Student: The target is a pathogenicity island protein, with this sequence: MTITIEKELTNDHIRVLNVLRNTKHEIITKQNIFNQLNVEFNRNNDRWLRNTINSLVVDYGYPIGYSYKKDARGYFMVKSEEQKELALRSIKRHIEGSLKRYEALKKTEI

The starting design is a 79-residue minibinder: MSEIERQIRRLLAEQQSLYDQLEALFEQDPDFDQKFTMDDMLFLVFSGRAGGNAREKREIGEQMWEVLEQLLERIEALQ

Structure prediction before any mutation:
């Protein structure tokens, strides 16, 4: 479903969305996305990619998930309710781990 | 889209804004490692190893903590 609700997709959004939609991989790595876009891996481009994908999710409603598995890290289009549940669970588990670490550090004298 | 899903989307946008601000401060440090993730930077902040602009980094880190807690609560509400 590619219905635009309130905002027109930018050229950057279209480029990234096409890579994600056309990949034959179940999960595409960040490095592979950069390779297909002919974009060098560096901090600025990494930030650009994160912002672009976040915008596709938040502003345009595209169902893009992220897998944190050690042997399958990367992005994927969510094609089913089962995949949506897995994506939310993955985000939740990641946040839970981060918050536990931060809570422990905040209790440590600084 | 449910109200909870809208709230999650707003919180993700806020998280991204805070990440960009934190990263911009860390990039001013001469020994900033290009491989640092947001988790690495937050770890450095809360372990007292933030380097330059430590107070600003700490303020952003605390705001990030609040956003992450709200994200967790909203995601749990969907389940």

How does it sit on the target?

Tutor: The binder has three helices, but it cannot be placed on the target with any confidence. All the structures and binding outcomes here are computed predictions, not measurements. Each trial is compared with the working design, meaning the best variant so far.

Student: What is the net effect on binding of Y19W, in the binder's first helix?

Tutor: No net effect is predicted, so Y19 stays. The tyrosine has no reliable placement, while the larger tryptophan rests against target Y66 and Y68. Aromatic rings often pack well together, but this pairing brings no apparent advantage.

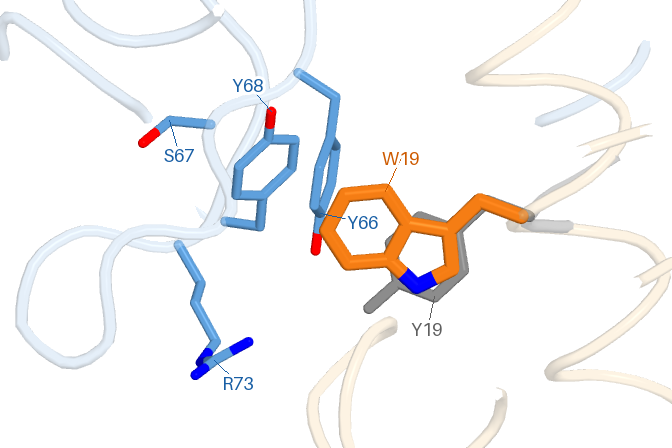
Y19W near target Y66, S67, Y68 and R73, with the old binder laid onto the new pose, the old side chain gray, the new one orange and target residues blue. Here and below, any dashes link polar atoms that lie close in one sampled model; the text counts only contacts that most of the models share.

Student: Is M41H, in the second helix, beneficial, detrimental or neutral?

Tutor: Detrimental, by prediction, so M41 stays. A flexible, nonpolar side chain becomes a polar ring, but neither version docks convincingly, so contacts cannot explain the loss.

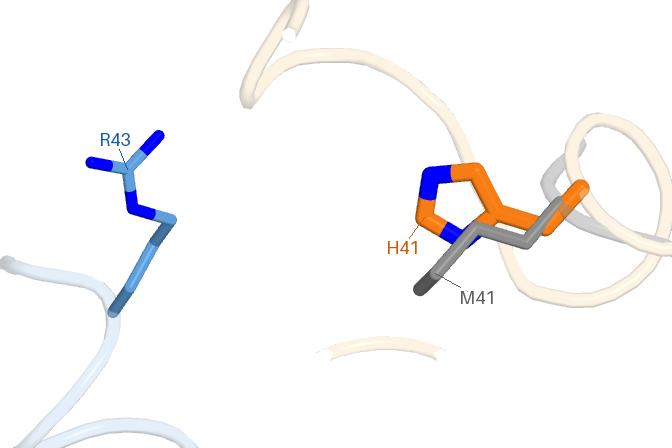
M41H shown with target R43.

Student: Does S47H, in the same helix, weaken or strengthen the association?

Tutor: It is predicted to weaken it and is dropped. Histidine is much bulkier than serine, but the binder's position is uncertain with either, which leaves the cause open.

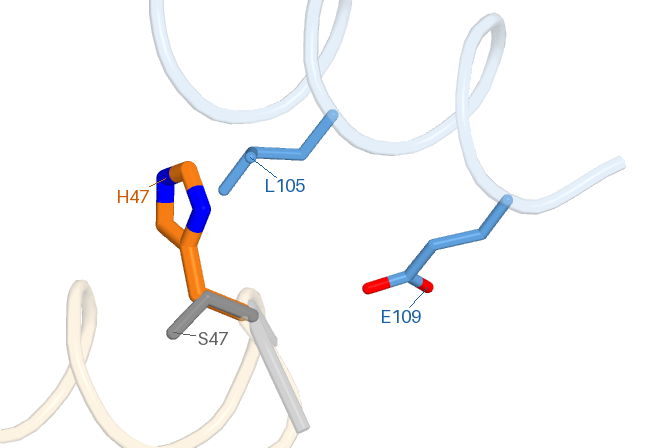
S47H shown with target L105 and E109.

Student: What does Q16N, in the first helix, mean for target engagement?

Tutor: Stronger engagement is predicted, and this becomes the working design. The previously unsettled binder now has a defined pose, where N16 hydrogen-bonds to target R50 and N51 and lies against R50 and N54. Asparagine keeps glutamine's amide on a chain one carbon shorter, which may be the reach this polar patch needs.

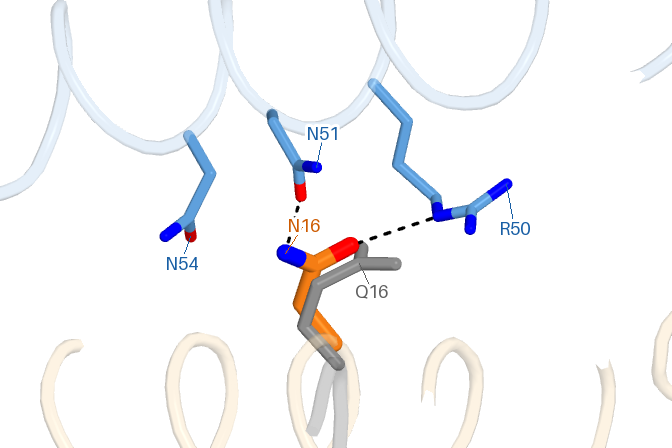
Q16N beside target R50, N51 and N54.

Student: Could F36Q, in the loop after the first helix, weaken the interaction?

Tutor: Yes, the predicted loss is large, so F36 stays. Its backbone hydrogen-bonds to target R43, and with glutamine the binder no longer docks reliably. Glutamine has the same backbone atoms, so the ring may matter indirectly, perhaps by holding the loop in shape.

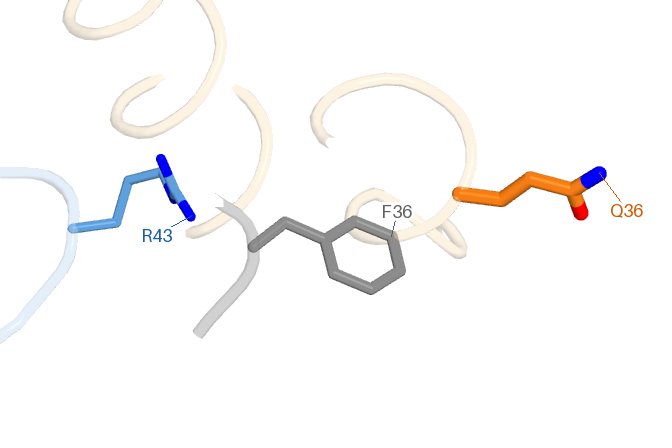
F36Q near target R43, with the variant laid onto the earlier design's pose.

Student: What is the net effect of L72N, in the third helix?

Tutor: A net loss in predicted binding, so L72 stays. Leucine lies against target K92 and E96, whereas asparagine leaves the pose uncertain. Those charged residues have hydrocarbon stems, which a short, polar amide probably covers poorly.

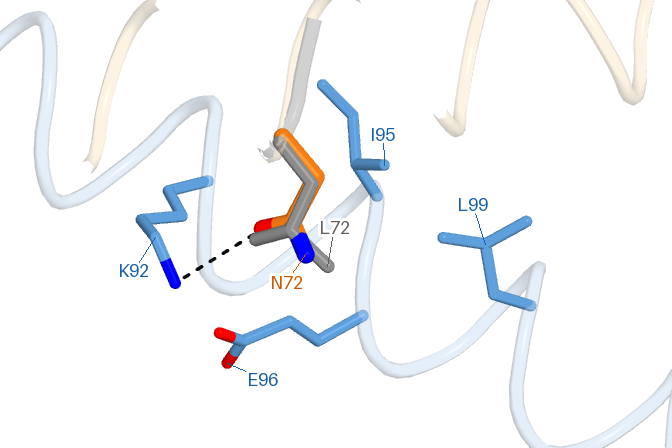
L72N with target K92, I95, E96 and L99.

Student: Which label fits A13G, in the first helix: beneficial, detrimental or neutral?

Tutor: Beneficial in the prediction, and G13 is carried forward. Alanine and glycine both only graze target N54 and V58, so the contacts do not explain the gain. Losing the methyl group might let the helix settle more comfortably, although glycine usually costs helix stability.

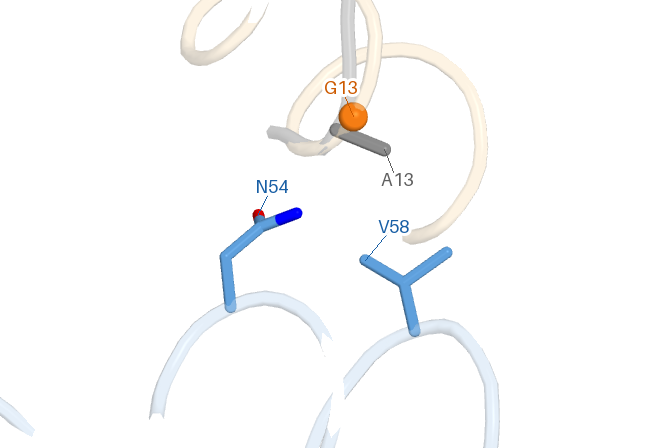
A13G opposite target N54 and V58.

Student: Do D20N in the first helix and E69K in the third, made together, weaken or strengthen the association?

Tutor: They are predicted to strengthen it greatly, and both join the working design. Binder D20 has a salt bridge to target R50 and a hydrogen bond to N51, while the neutral N20 hydrogen-bonds to both. Position 69 reverses its charge but leans on target L99 either way.

Elsewhere, binder L12 gains a backbone hydrogen bond to target N54, and binder E27 a salt bridge to target R43. That suggests a better-seated first helix, but neither change can take the credit alone.

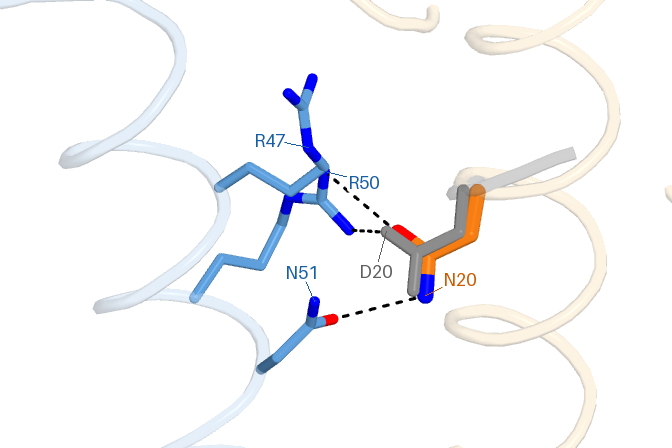
D20N beside target R47, R50 and N51.

Student: What consequence does L42S, in the second helix, have for engagement?

Tutor: Weaker engagement is expected, so L42 stays. Leucine meets the ring of target Y102, whereas serine makes no lasting contact, and the salt bridge from binder E27 to target R43 also goes. Serine is probably too small and polar to cover that ring.

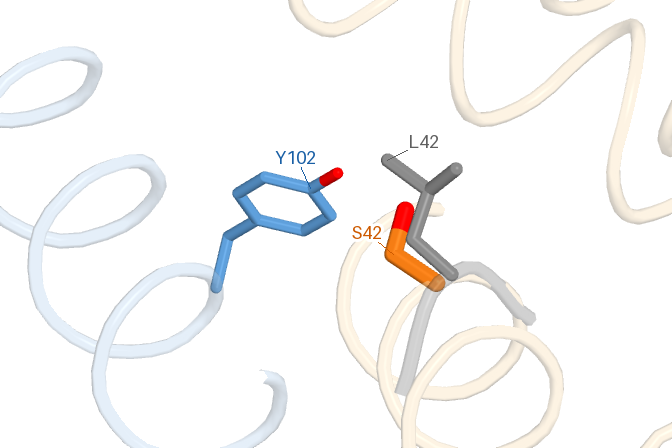
L42S near target Y102.

Student: Could I75W, in the third helix, weaken the interaction?

Tutor: Yes, predicted binding falls sharply, and I75 stays. Isoleucine nestles against target L88, I91 and K92. Tryptophan keeps the first two but trades K92 for I95, and binder R9 loses touch with target G61. The large ring may be too bulky here, shifting the binder even though it finds nonpolar partners.

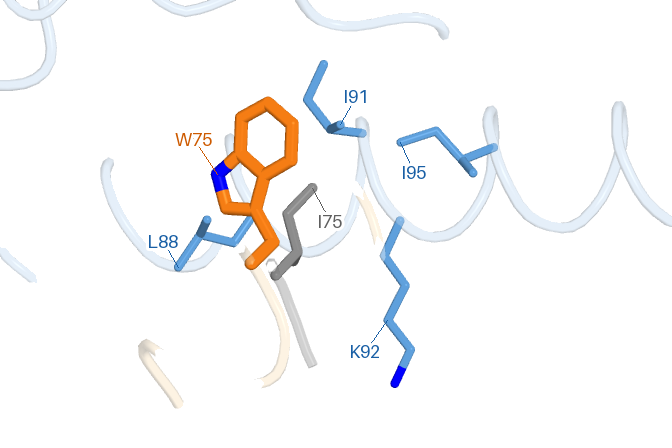
I75W among target L88, I91, K92 and I95.

Student: What is the net effect of W65I, earlier in that helix?

Tutor: A net gain in predicted binding, so I65 enters the working design. Tryptophan spreads over target L99, Y102, E103 and K106, while isoleucine touches only L99 and Y102. The compact side chain may fit that hydrophobic pair without crowding the charged residues beyond. Touching more of the target is not always an advantage.

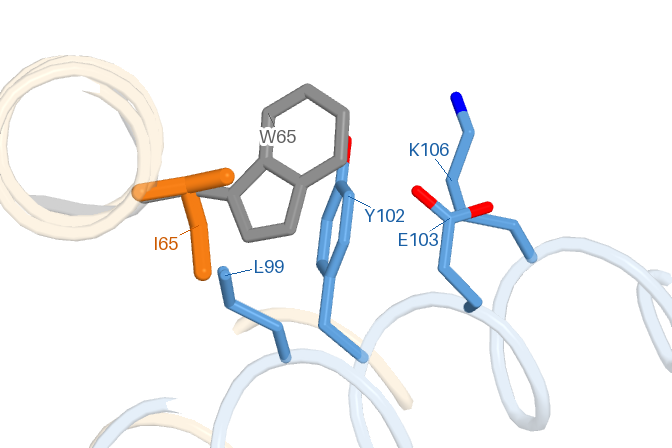
W65I with target L99, Y102, E103 and K106.

Student: Would you call the loop change F32D beneficial, detrimental or neutral?

Tutor: Neutral, as modelled, so F32 stays. Its ring lies against target R43, and aspartate forms a salt bridge with the same residue. Arginine can partner either an aromatic face or a negative charge, and here the two seem comparable.

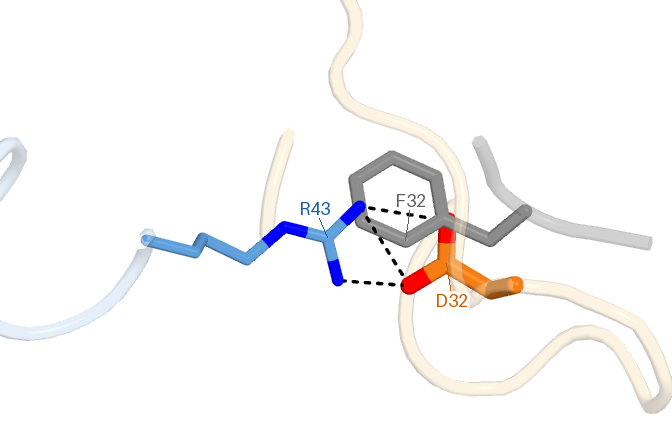
F32D beside target R43.

Student: Does D39L, in the second helix, weaken or strengthen the association?

Tutor: It weakens it severely in the prediction, so D39 stays. Aspartate hydrogen-bonds to target S98 and forms a salt bridge with target R101. Leucine's side chain can do neither, and the binder loses its defined placement, which suggests that D39 is a polar anchor.

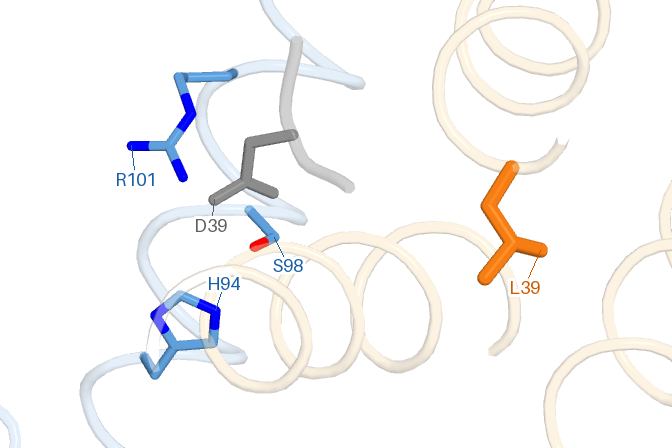
D39L near target H94, S98 and R101, with the variant laid onto the earlier design's pose.

Student: What do you expect for engagement from L71T, in the third helix?

Tutor: Probably no change in modelled engagement, and L71 stays. Both side chains touch target I95. Threonine's methyl group may supply enough nonpolar surface for that contact.

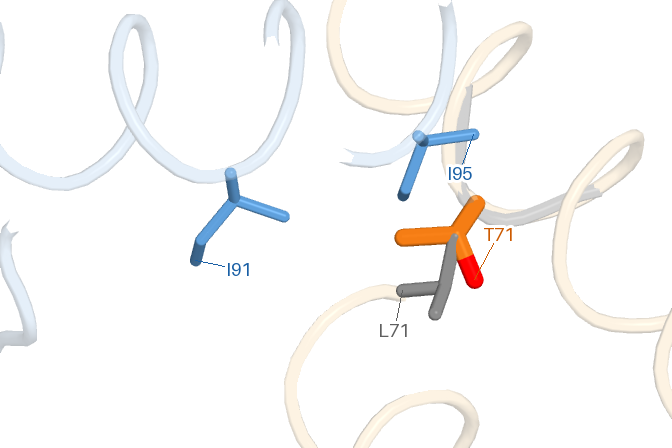
L71T near target I91 and I95.

Student: Could Q79S, at the binder's C-terminus, weaken the interaction?

Tutor: Unlikely; predicted binding stays similar, and Q79 remains. Glutamine only brushes target L88, and serine has no consistent partner. Binder R9 gains a hydrogen bond to the backbone of target G61, without evident benefit.

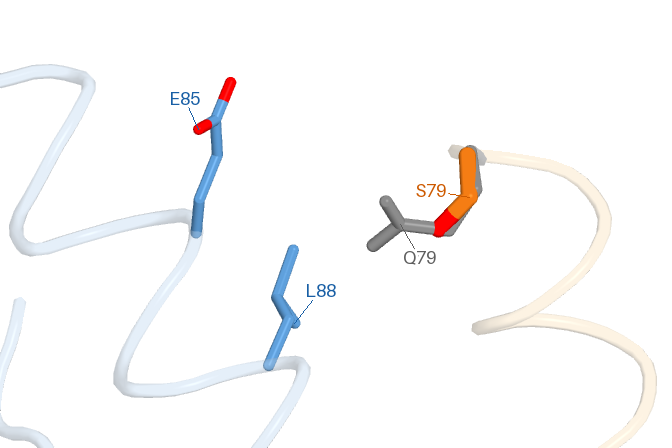
Q79S near target E85 and L88.

Student: What is the net effect of E5Q, early in the first helix?

Tutor: None is predicted, so E5 stays. Its salt bridge with target K84 gives way to a glancing contact from glutamine. The bridge apparently adds little, perhaps because water competes for both charges.

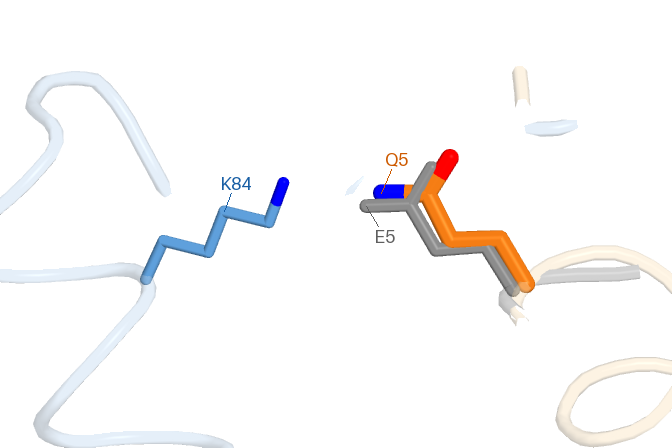
E5Q beside target K84.

Student: Are L68K and L72K, together in the third helix, beneficial, detrimental or neutral?

Tutor: Neutral by prediction, so both leucines stay. Binder L68 touches target I95, and K68 reaches S98 as well. Binder L72 touches target K92 and E96, while K72 keeps only E96. Binder L78 also loses contact with target L88. Lysine's long hydrocarbon stem may stand in for leucine as the short asparagine at 72 cannot, though the two changes could also offset each other.

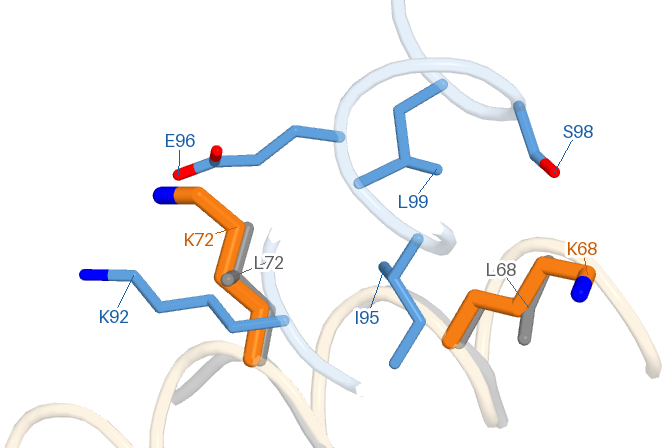
L68K and L72K with target K92, I95, E96, S98 and L99.

Student: Does Q79N weaken or strengthen the association?

Tutor: It is predicted to do neither and is not kept. The faint contact with target L88 disappears, as it does with serine, so this end of the binder seems to contribute little.

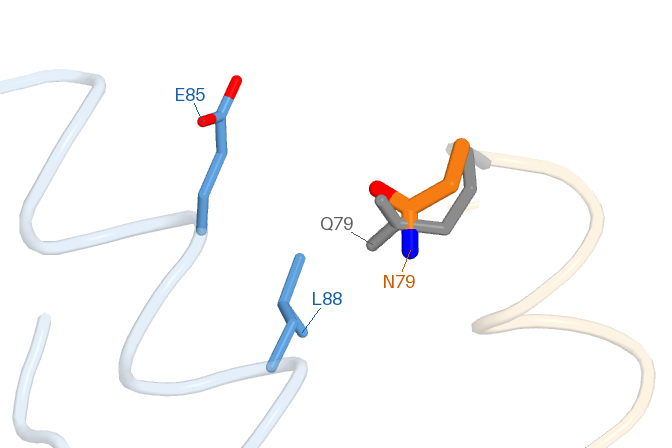
Q79N near target E85 and L88.

Student: What is the consequence of L72F for engagement?

Tutor: No change is expected, and L72 stays. Phenylalanine keeps leucine's contacts with target K92 and E96 and adds I95, while binder E76 no longer sits near the like charge of target E96. Neither difference shows up as a gain. Across its variants, position 72 seems to need enough hydrocarbon surface more than a particular shape.

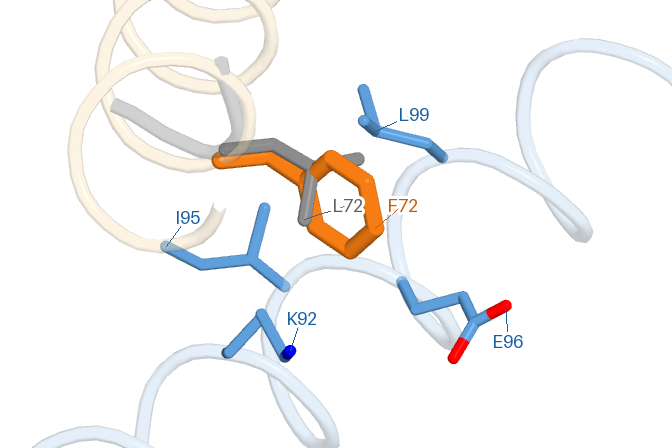
L72F among target K92, I95, E96 and L99.

Student: Which design is best overall?

Tutor: The one carrying A13G, Q16N, D20N, W65I and E69K. Its predicted binding is far better than the starting design's, and its interface is modelled with confidence. Its sequence is: MSEIERQIRRLLGEQNSLYNQLEALFEQDPDFDQKFTMDDMLFLVFSGRAGGNAREKREIGEQMIEVLKQLLERIEALQ

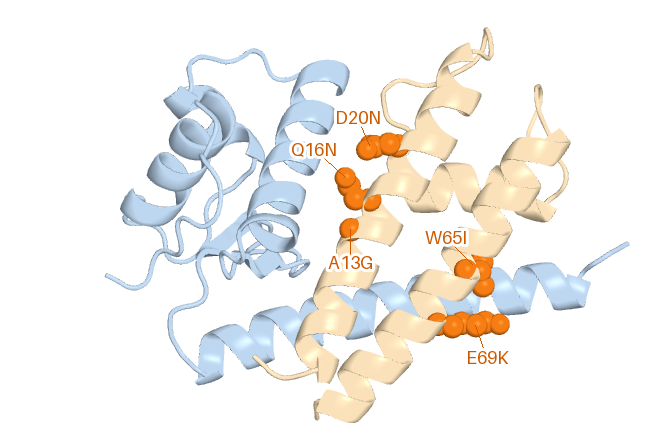
The whole final complex, with the target pale blue, the binder pale orange and the side chains that differ from the start as orange spheres.

Student: So what does this target want from a binder?

Tutor: The predictions favor polar partners along one helical stretch of the target and mostly nonpolar packing along another. On the polar side, they favor short amides at binder positions 16 and 20, hydrogen-bonding to target R50 and N51, with glycine nearby at 13. The evidence for N20 comes only together with K69. In the final model, binder E23 also forms salt bridges with target R43, R47 and R50, and binder E27 with R47, though no trial changes either. The binder's loop holds target R43, with phenylalanine preferred at 36 and either phenylalanine or aspartate at 32.

Along the other stretch, from target L88 to L105, the predictions favor medium-sized hydrophobic side chains: binder I75 against target L88 and K92, and binder I65 against target L99 and Y102. Leucine is also preferred to serine at binder position 42, although it is not among the final model's contacts. The key polar exception is binder D39, paired with target S98 and R101. Binder positions 5, 68, 71 and 79 tolerate the changes tried.

The predictions argue most strongly against a bulky ring at binder position 75, a nonpolar replacement for D39 and glutamine in place of F36. They also disfavor short polar side chains at 42 and 72, and histidine at 41 or 47 in the starting design.